# Mutating a minibinder against a Cytophagales PIN domain-containing protein

Target, a PIN domain-containing protein from Cytophagales (possibly a single domain of it): MPSRRTIRVVLDANWFISACLSRKSRRTVYYHVLRNKRIRAYYSPELIDEFDGVMSRPKFAKYIAPAQVARFRVLALLFMTKVTPAAIPATSRDAKDDYLLGICKASNADFLITGDDDLLTLGTFEQTVILSMGQFLQTLSLLE

Starting binder, 63 residues: QKLTPEELVEILESLSPDEFDKIFEVAEKFVKLKSDDEDVRKRFIEILEEYDREKGLFEKLLS

Structure prediction before any mutation:
């Protein structure tokens, strides 16, 4: 039988912020990740707190209807699985993003999807491959 | 009074598919309960997907 294994992913907060700012990003996250039956996306409260903190800034509130932000937030949380981030060793990067690696460890994530150059330069964390959304979608198309 | 995840599924089932604001209010409450029951969560999502097919629930978010 072909592989039926679920692909486990973690998205950084910037992808959810981008989804609030851009219809293209919103549709990418929704159709290619959240609704994709082969993918299980994971989050933690820390990820939601980072998203909420950014979206509460006055400069973003002027560009996006608060009701649209709230609806996307609910939709994303419905389709994702909550985990408590595992403890990880401090890295040379800003420790504030270490919770993402903690989510990856706790969920046994296959991929961490991010645009953060420091994380992309790391390349891998344990079994997790760190890549951009474009790289992920290309990889996903080869696995179908 | 605190609603259970199962009671929220029942409330969702009672709504008309075009009651978008109420549907999302129920969904927000459901997410806040952080239910570990995958079957209940799957049922909740199935109802939302049915409403989306009927009235374009998710397309409103994506437009």
């Amino acid at each position: 039988m072909p592989s039926r294994r679920t692909i486990r992913v973690v998205l950084d907060a910037n992808w959810f912020i981008s989804a609030c700012l851009s219809r293209k990003s919103r549709r990418t996250v929704y159709y290619h990740v959240l609704r994709n039956k082969r993918i299980r996306a994971y989050y933690s409260p820390e990820l939601i707190d980072e998203f909420d903190g950014v979206m509460s800034r006055p400069k973003f509130a002027k560009y996006i209807a608060p009701a649209q932000v709230a609806r996307f937030r609910v939709l994303a949380l419905l389709f994702m699985t909550k985990v408590t981030p595992a403890a990880i060793p401090a890295t040379s990067r800003d420790a504030k993003d270490d919770y993402l690696l903690g989510i990856c460890k706790a969920s046994n994530a296959d991929f961490l999807i991010t645009g953060d150059d420091d994380l992309l330069t790391l390349g891998t964390f344990e079994q997790t491959v760190i890549l951009s959304m474009g790289q992920f979608l290309q990889t996903l198309s080869l696995l179908e | 009074q605190k609603l259970t995840p199962e009671e929220l599924v029942e409330i969702l089932e009672s709504l008309s598919p075009d009651e978008f604001d109420k549907i999302f209010e129920v969904a927000e409450k459901f997410v806040k309960l952080k239910s570990d029951d995958e079957d209940v969560r799957k049922r909740f999502i199935e109802i939302l997907e049915e409403y989306d097919r009927e009235k374009g629930l998710f397309e409103k978010l994506l437009s």

The site centred on a helical stretch of the target bearing hydrophobic Val74, Leu75, Leu77, Leu78 and Phe79, bordered by Tyr30, Tyr31 and basic residues including Arg27, Arg40 and Arg71. The binder engaged it through helices 2, 3 and 4.

All structures and binding changes described here were computed, not measured. Mutations always refer to the binder, and each trial was built on and compared with the current lead, the best design up to that point.

## Trial 1: p.Phe58Ile/p.Leu61Phe

With p.Phe58Ile/p.Leu61Phe, predicted affinity rose sharply. In binder helix 4, Ile58 kept its predecessor's contact with target Tyr30 but lost Leu75, while Phe61, like the leucine before it, lay against target Arg71 and Leu75. The backbone of binder Ser63 gained a hydrogen bond to target Gln68, and binder Glu49 lost its salt bridge to target Arg35. Moving the aromatic ring along the helix may have improved the fit, though neither mutation was tested alone. This design became the current lead.

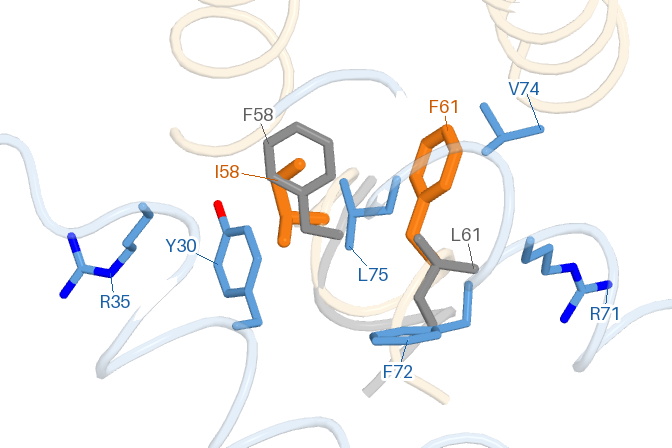
The p.Phe58Ile/p.Leu61Phe mutations near target Tyr30, Arg71 and Leu75, with old side chains gray, new ones orange and target residues blue. Throughout, dashed lines are the polar contacts of just the one model drawn; the discussion ignores those that don't recur across predictions.

## Trial 2: p.Phe24Glu/p.Leu48Trp

Predicted affinity fell steeply with p.Phe24Glu/p.Leu48Trp, and no reliable complex emerged. Binder Phe24 had covered target Ala70, Arg71 and Val74, whereas binder Leu48 had only grazed target Leu78. Replacing a packed ring with a charge, or crowding helix 3 with tryptophan, could have been responsible. Neither was kept.

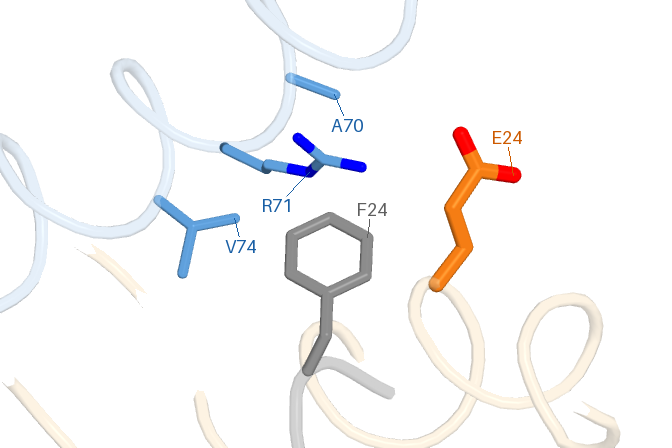
The p.Phe24Glu mutation, overlaid on the earlier pose beside target Ala70, Arg71 and Val74.

## Trial 3: p.Phe24Trp

The single mutation p.Phe24Trp raised predicted affinity. This helix 2 position kept target Arg71 and exchanged Ala70 and Val74 for Leu75. Binder Asp21 gained a salt bridge to target Arg71, and binder Phe61 reached target Gln68 and Phe72, although hydrogen bonds to target Phe79 and Gln68 disappeared. The broader indole ring plausibly offered the arginine a better surface to rest on. The variant became the current lead.

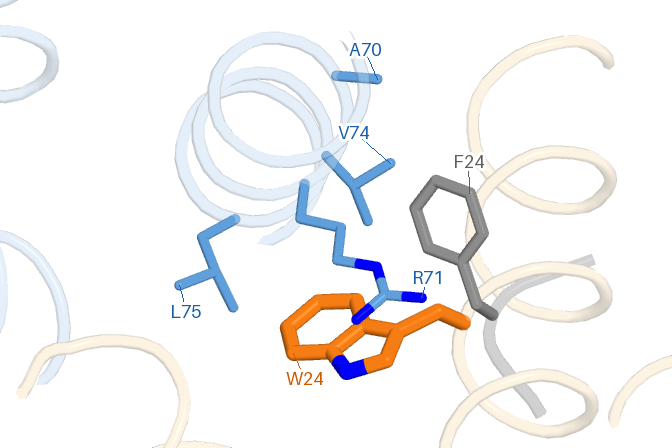
The p.Phe24Trp mutation with target Ala70, Arg71, Val74 and Leu75.

## Trial 4: p.Ser63Asn

After p.Ser63Asn, predicted affinity held about steady. Either small polar residue at the binder's C-terminus merely brushed target Arg23, Arg26 and Arg27. A new contact between binder Phe61 and target Arg26 brought no evident benefit, and the current lead stood.

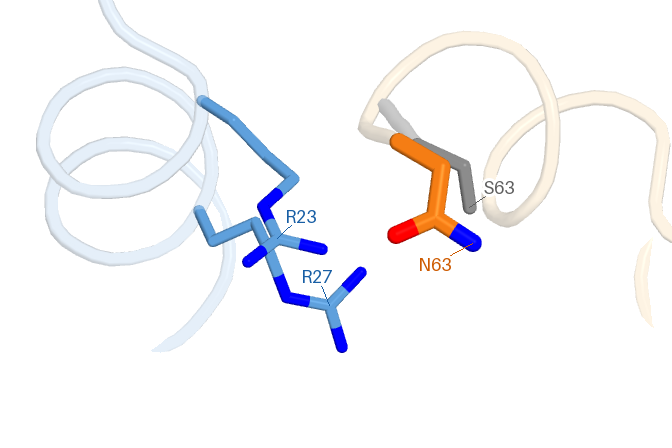
The p.Ser63Asn mutation near target Arg23 and Arg27.

## Trial 5: p.Glu28Ala/p.Phe30Trp/p.Glu49Leu/p.Ile58Leu

The combination p.Glu28Ala/p.Phe30Trp/p.Glu49Leu/p.Ile58Leu brought a large fall in predicted affinity and was dropped. Binder Glu28 had rested on target Val74, binder Phe30 on target Leu78, and binder Ile58 on target Tyr30 and Leu75, while binder Glu49 had paired with target Lys37. The variant could not be placed reliably, so which disturbance mattered remained unknown.

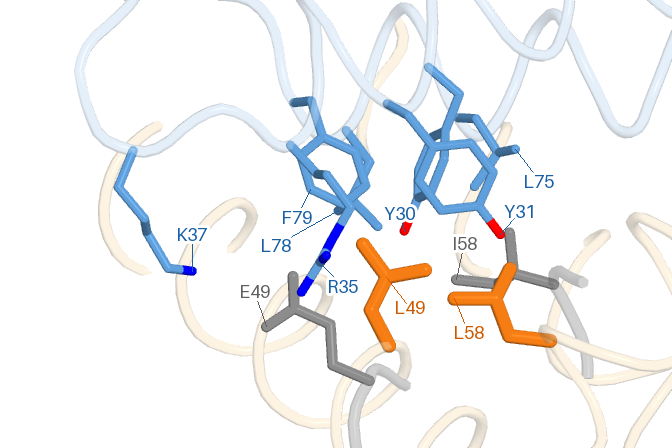
The p.Glu49Leu/p.Ile58Leu mutations, overlaid on the earlier pose near target Tyr30, Lys37 and Leu75.

## Trial 6: p.Glu28Lys/p.Glu38Met

Predicted affinity fell sharply with p.Glu28Lys/p.Glu38Met. Binder Lys28 still met target Val74, but binder Met38 could not preserve the salt bridge to target Arg40. Helix 4 also lost some packing against target Leu75 and Gln68. Both mutations made the binder more positive, which probably suited this basic site poorly. They were discarded.

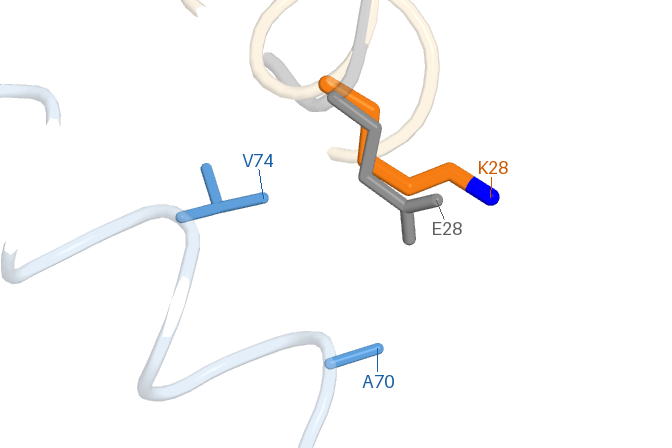
The p.Glu28Lys mutation beside target Ala70 and Val74.

## Trial 7: p.Glu38Gln/p.Arg41Gly

A steep fall in predicted affinity followed p.Glu38Gln/p.Arg41Gly. In binder helix 3, Glu38 had paired with target Arg40, and binder Arg41 had lain against target Leu78 and hydrogen-bonded to its backbone. Neither replacement held a lasting contact, and the binder shifted. Losing these polar anchors likely hurt, and glycine may also have loosened the helix. The current lead remained.

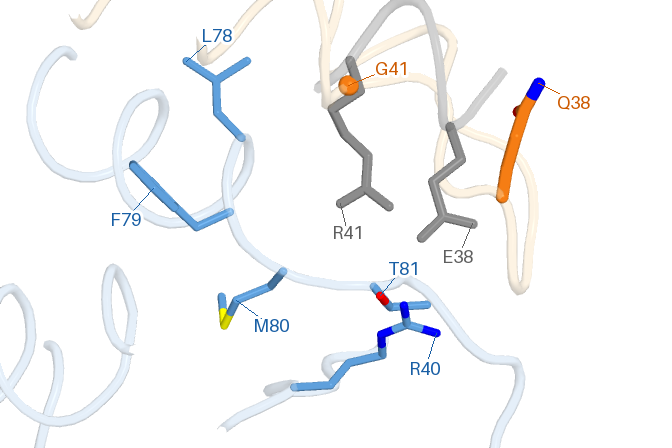
The p.Glu38Gln/p.Arg41Gly mutations with target Arg40, Leu78, Phe79 and Met80.

## Trial 8: p.Pro5Ala/p.Ser16Asp/p.Arg43Gln/p.Phe61His

With p.Pro5Ala/p.Ser16Asp/p.Arg43Gln/p.Phe61His, predicted affinity fell greatly, and the binder's placement became uncertain. Of the residues replaced, only Phe61 had consistently touched the target, at Gln68, Arg71, Phe72 and Leu75. That made the smaller, more polar histidine a suspect, although the other mutations could have affected the binder's fold. None was retained.

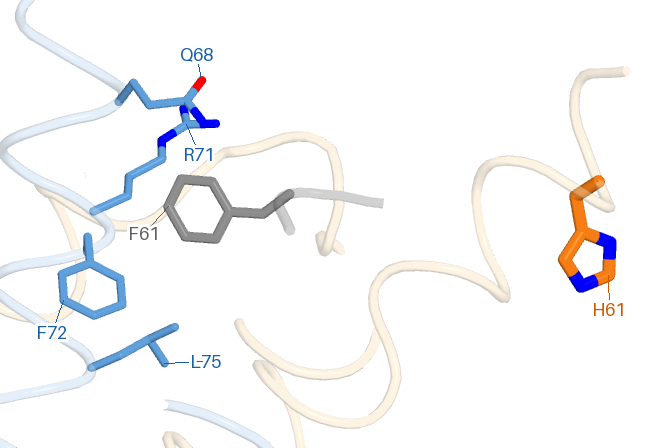
The p.Phe61His mutation, overlaid on the earlier pose among target Gln68, Arg71, Phe72 and Leu75.

## Trial 9: p.Glu25Ala

The mutation p.Glu25Ala left predicted affinity essentially unchanged and was not adopted. Although next to binder Trp24 in helix 2, neither glutamate nor alanine made a persistent contact with the target.

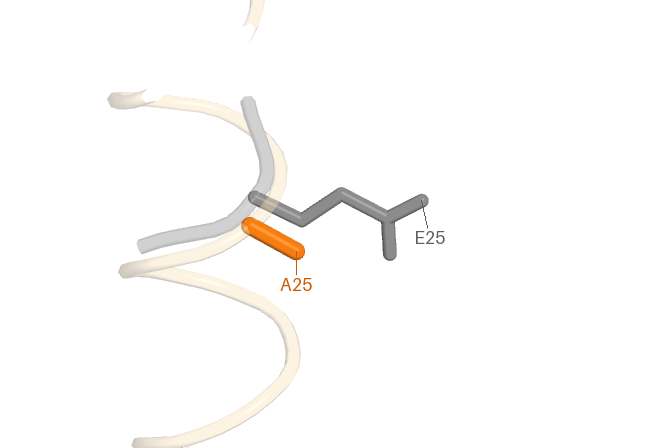
The p.Glu25Ala mutation, with no target residue near enough to draw.

## Trial 10: p.Lys22Ala/p.Lys32Ala/p.Ser35Val/p.Phe61His

Predicted affinity fell with p.Lys22Ala/p.Lys32Ala/p.Ser35Val/p.Phe61His. Binder positions 22, 32 and 35 lacked stable target contacts before and after. Binder His61 kept target Gln68, Arg71 and Phe72 but lost Leu75. This again suggested a preference for phenylalanine's nonpolar ring, though histidine was once more not isolated. The variant was set aside.

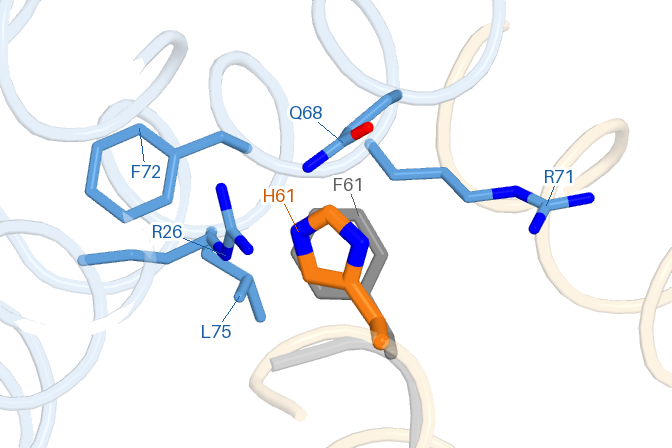
The p.Phe61His mutation with target Arg26, Gln68, Arg71, Phe72 and Leu75.

## Trial 11: p.Lys34His/p.Phe44Val/p.Glu54Lys/p.Ser63Asn

Predicted affinity rose with p.Lys34His/p.Phe44Val/p.Glu54Lys/p.Ser63Asn, and all four entered the current lead. Binder Val44 touched target Leu78 as phenylalanine had, binder positions 34 and 54 stayed off the interface, and binder Asn63 only skimmed the target's arginines. Binder Phe61 gained target Arg26, but that had also happened without benefit in trial 4. The contacts did not explain the rise.

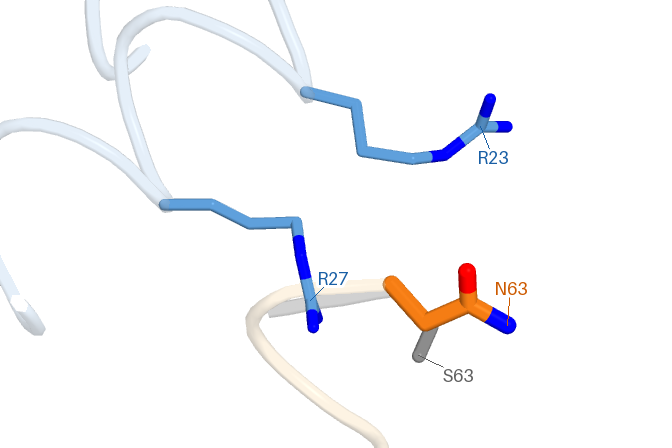
The p.Ser63Asn mutation beside target Arg23 and Arg27.

## Trial 12: p.Glu38Met/p.Arg41Ile/p.Ile45His/p.Glu49Arg

Changing helix 3 by p.Glu38Met/p.Arg41Ile/p.Ile45His/p.Glu49Arg made predicted affinity fall sharply. Binder position 38 lost its salt bridge to target Arg40, and binder position 41 its hydrogen bond to the backbone of target Met80. Binder Arg49 brought positive charge close to target Arg35 and Lys37. Binder His45 preserved packing against target Leu78 and Phe79 and added a hydrogen bond to the Leu78 backbone, but the lost anchors and repulsion apparently outweighed this. The current lead stood.

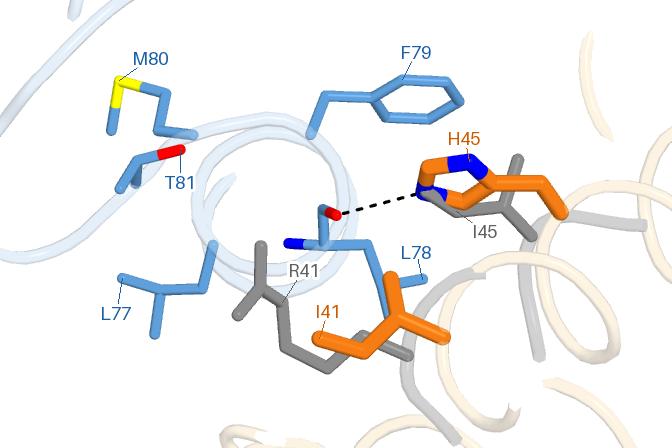
The p.Arg41Ile/p.Ile45His mutations near target Leu78, Phe79 and Met80.

## Trial 13: p.Trp24Gln/p.Val31Phe

After p.Trp24Gln/p.Val31Phe, predicted affinity fell steeply, leaving no dependable model of the complex. Binder Trp24 had covered target Arg71, Val74 and Leu75, and binder Val31 had nestled among target Val74, Leu77 and Leu78. Glutamine removed an aromatic surface, and phenylalanine may have been too bulky. Both were dropped.

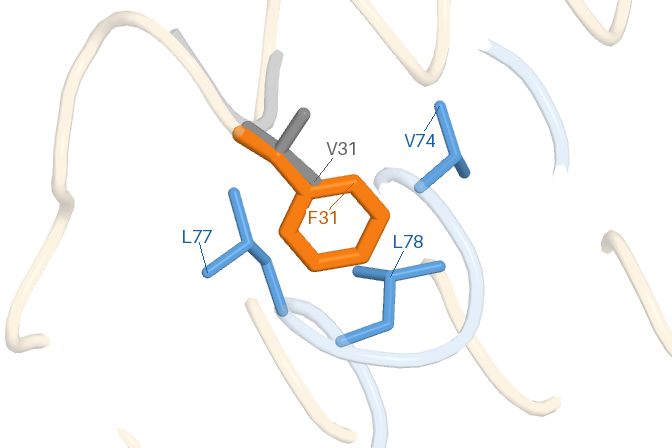
The p.Val31Phe mutation, overlaid on the earlier pose beside target Val74, Leu77 and Leu78.

## Trial 14: p.Phe20His/p.Val31Thr

With p.Phe20His/p.Val31Thr, predicted affinity hardly moved. Binder position 20 made no lasting target contact in either form, and binder Thr31, branched like valine, preserved the packing against target Val74, Leu77 and Leu78. The pair was not carried forward.

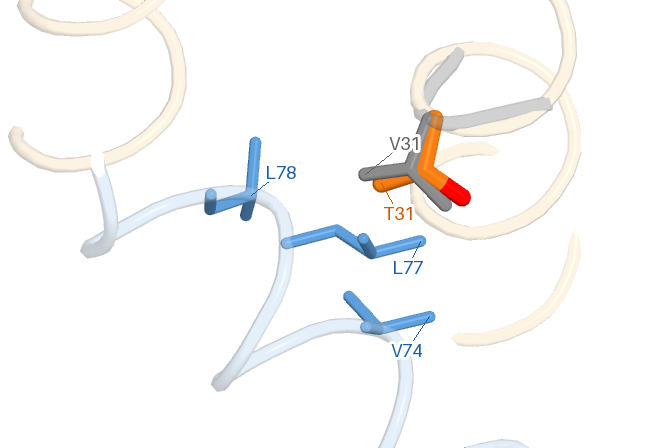
The p.Val31Thr mutation among target Val74, Leu77 and Leu78.

## Trial 15: p.Leu48Ala/p.Glu49Gly/p.Phe61Trp/p.Asn63Arg

The set p.Leu48Ala/p.Glu49Gly/p.Phe61Trp/p.Asn63Arg produced a large fall in predicted affinity and no trustworthy binding geometry. Binder Phe61 had been surrounded by target Arg26, Gln68, Arg71, Phe72 and Leu75, while the other replaced residues had made only glancing contacts. Tryptophan might have overfilled that space, arginine might have repelled the target's arginines, or alanine and glycine might have weakened helix 3's packing. None was kept.

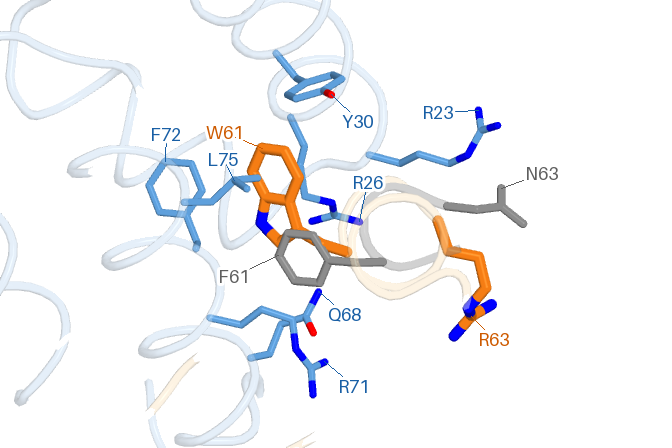
The p.Phe61Trp/p.Asn63Arg mutations, overlaid on the earlier pose near target Arg23, Arg26, Arg71 and Phe72.

## Trial 16: p.Val31Thr

On its own, p.Val31Thr left predicted affinity about level. Threonine again matched valine's contacts with target Val74, Leu77 and Leu78, suggesting that the position tolerated a hydroxyl when shape was preserved. The current lead kept Val31.

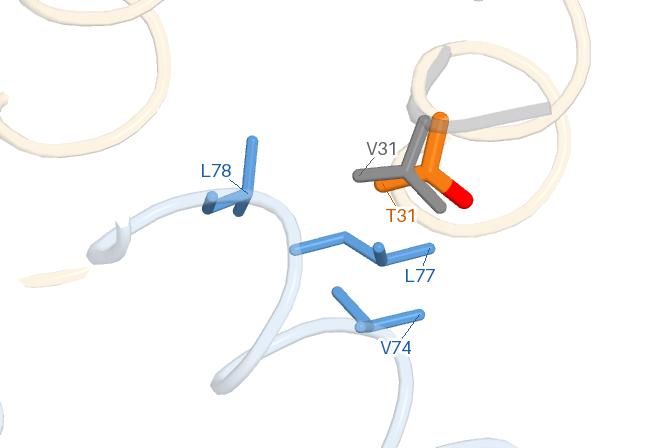
The p.Val31Thr mutation with target Val74, Leu77 and Leu78.

## The final design and what the target favored

The best design came from trial 11 and carried p.Phe24Trp/p.Lys34His/p.Phe44Val/p.Glu54Lys/p.Phe58Ile/p.Leu61Phe/p.Ser63Asn. Its predicted affinity had risen far above the start, and its interface was modelled with confidence.

Final binder: QKLTPEELVEILESLSPDEFDKIWEVAEKFVKLHSDDEDVRKRVIEILEEYDRKKGLIEKFLN

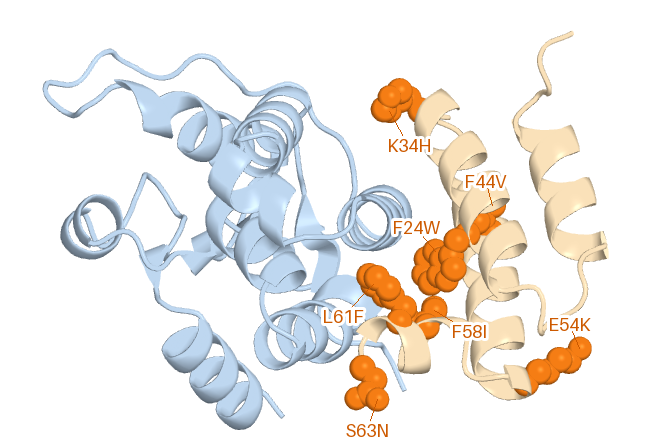
The final complex, with the target pale blue, the binder pale orange and side chains that differ from the start as orange spheres.

The predictions favored aromatic rings against target Arg71 and Leu75: tryptophan at binder position 24, the only gain traced to a single mutation, and phenylalanine at 61, paired with isoleucine at 58. Binder Phe30, Val31, Val44 and Ile45 covered the hydrophobic patch around target Leu78, with either valine or threonine serving at position 31.

Around this core, the models favored acidic partners for the target's arginines: binder Asp21, Glu38 and Glu59 paired with target Arg71, Arg40 and Arg27, respectively. Binder Arg41 hydrogen-bonded to the target backbone, and binder Leu62 lay against target Tyr30 and Tyr31. Binder positions 21, 59 and 62 were never varied, so their roles rested on contacts alone.

The predictions disfavored designs that removed binder Glu38 or Arg41, added positive charge at 28 or 49, put polar residues at 24 or 61, or enlarged 30, 31 or 61. Each of those mutations came with others, so their individual costs remained inferences.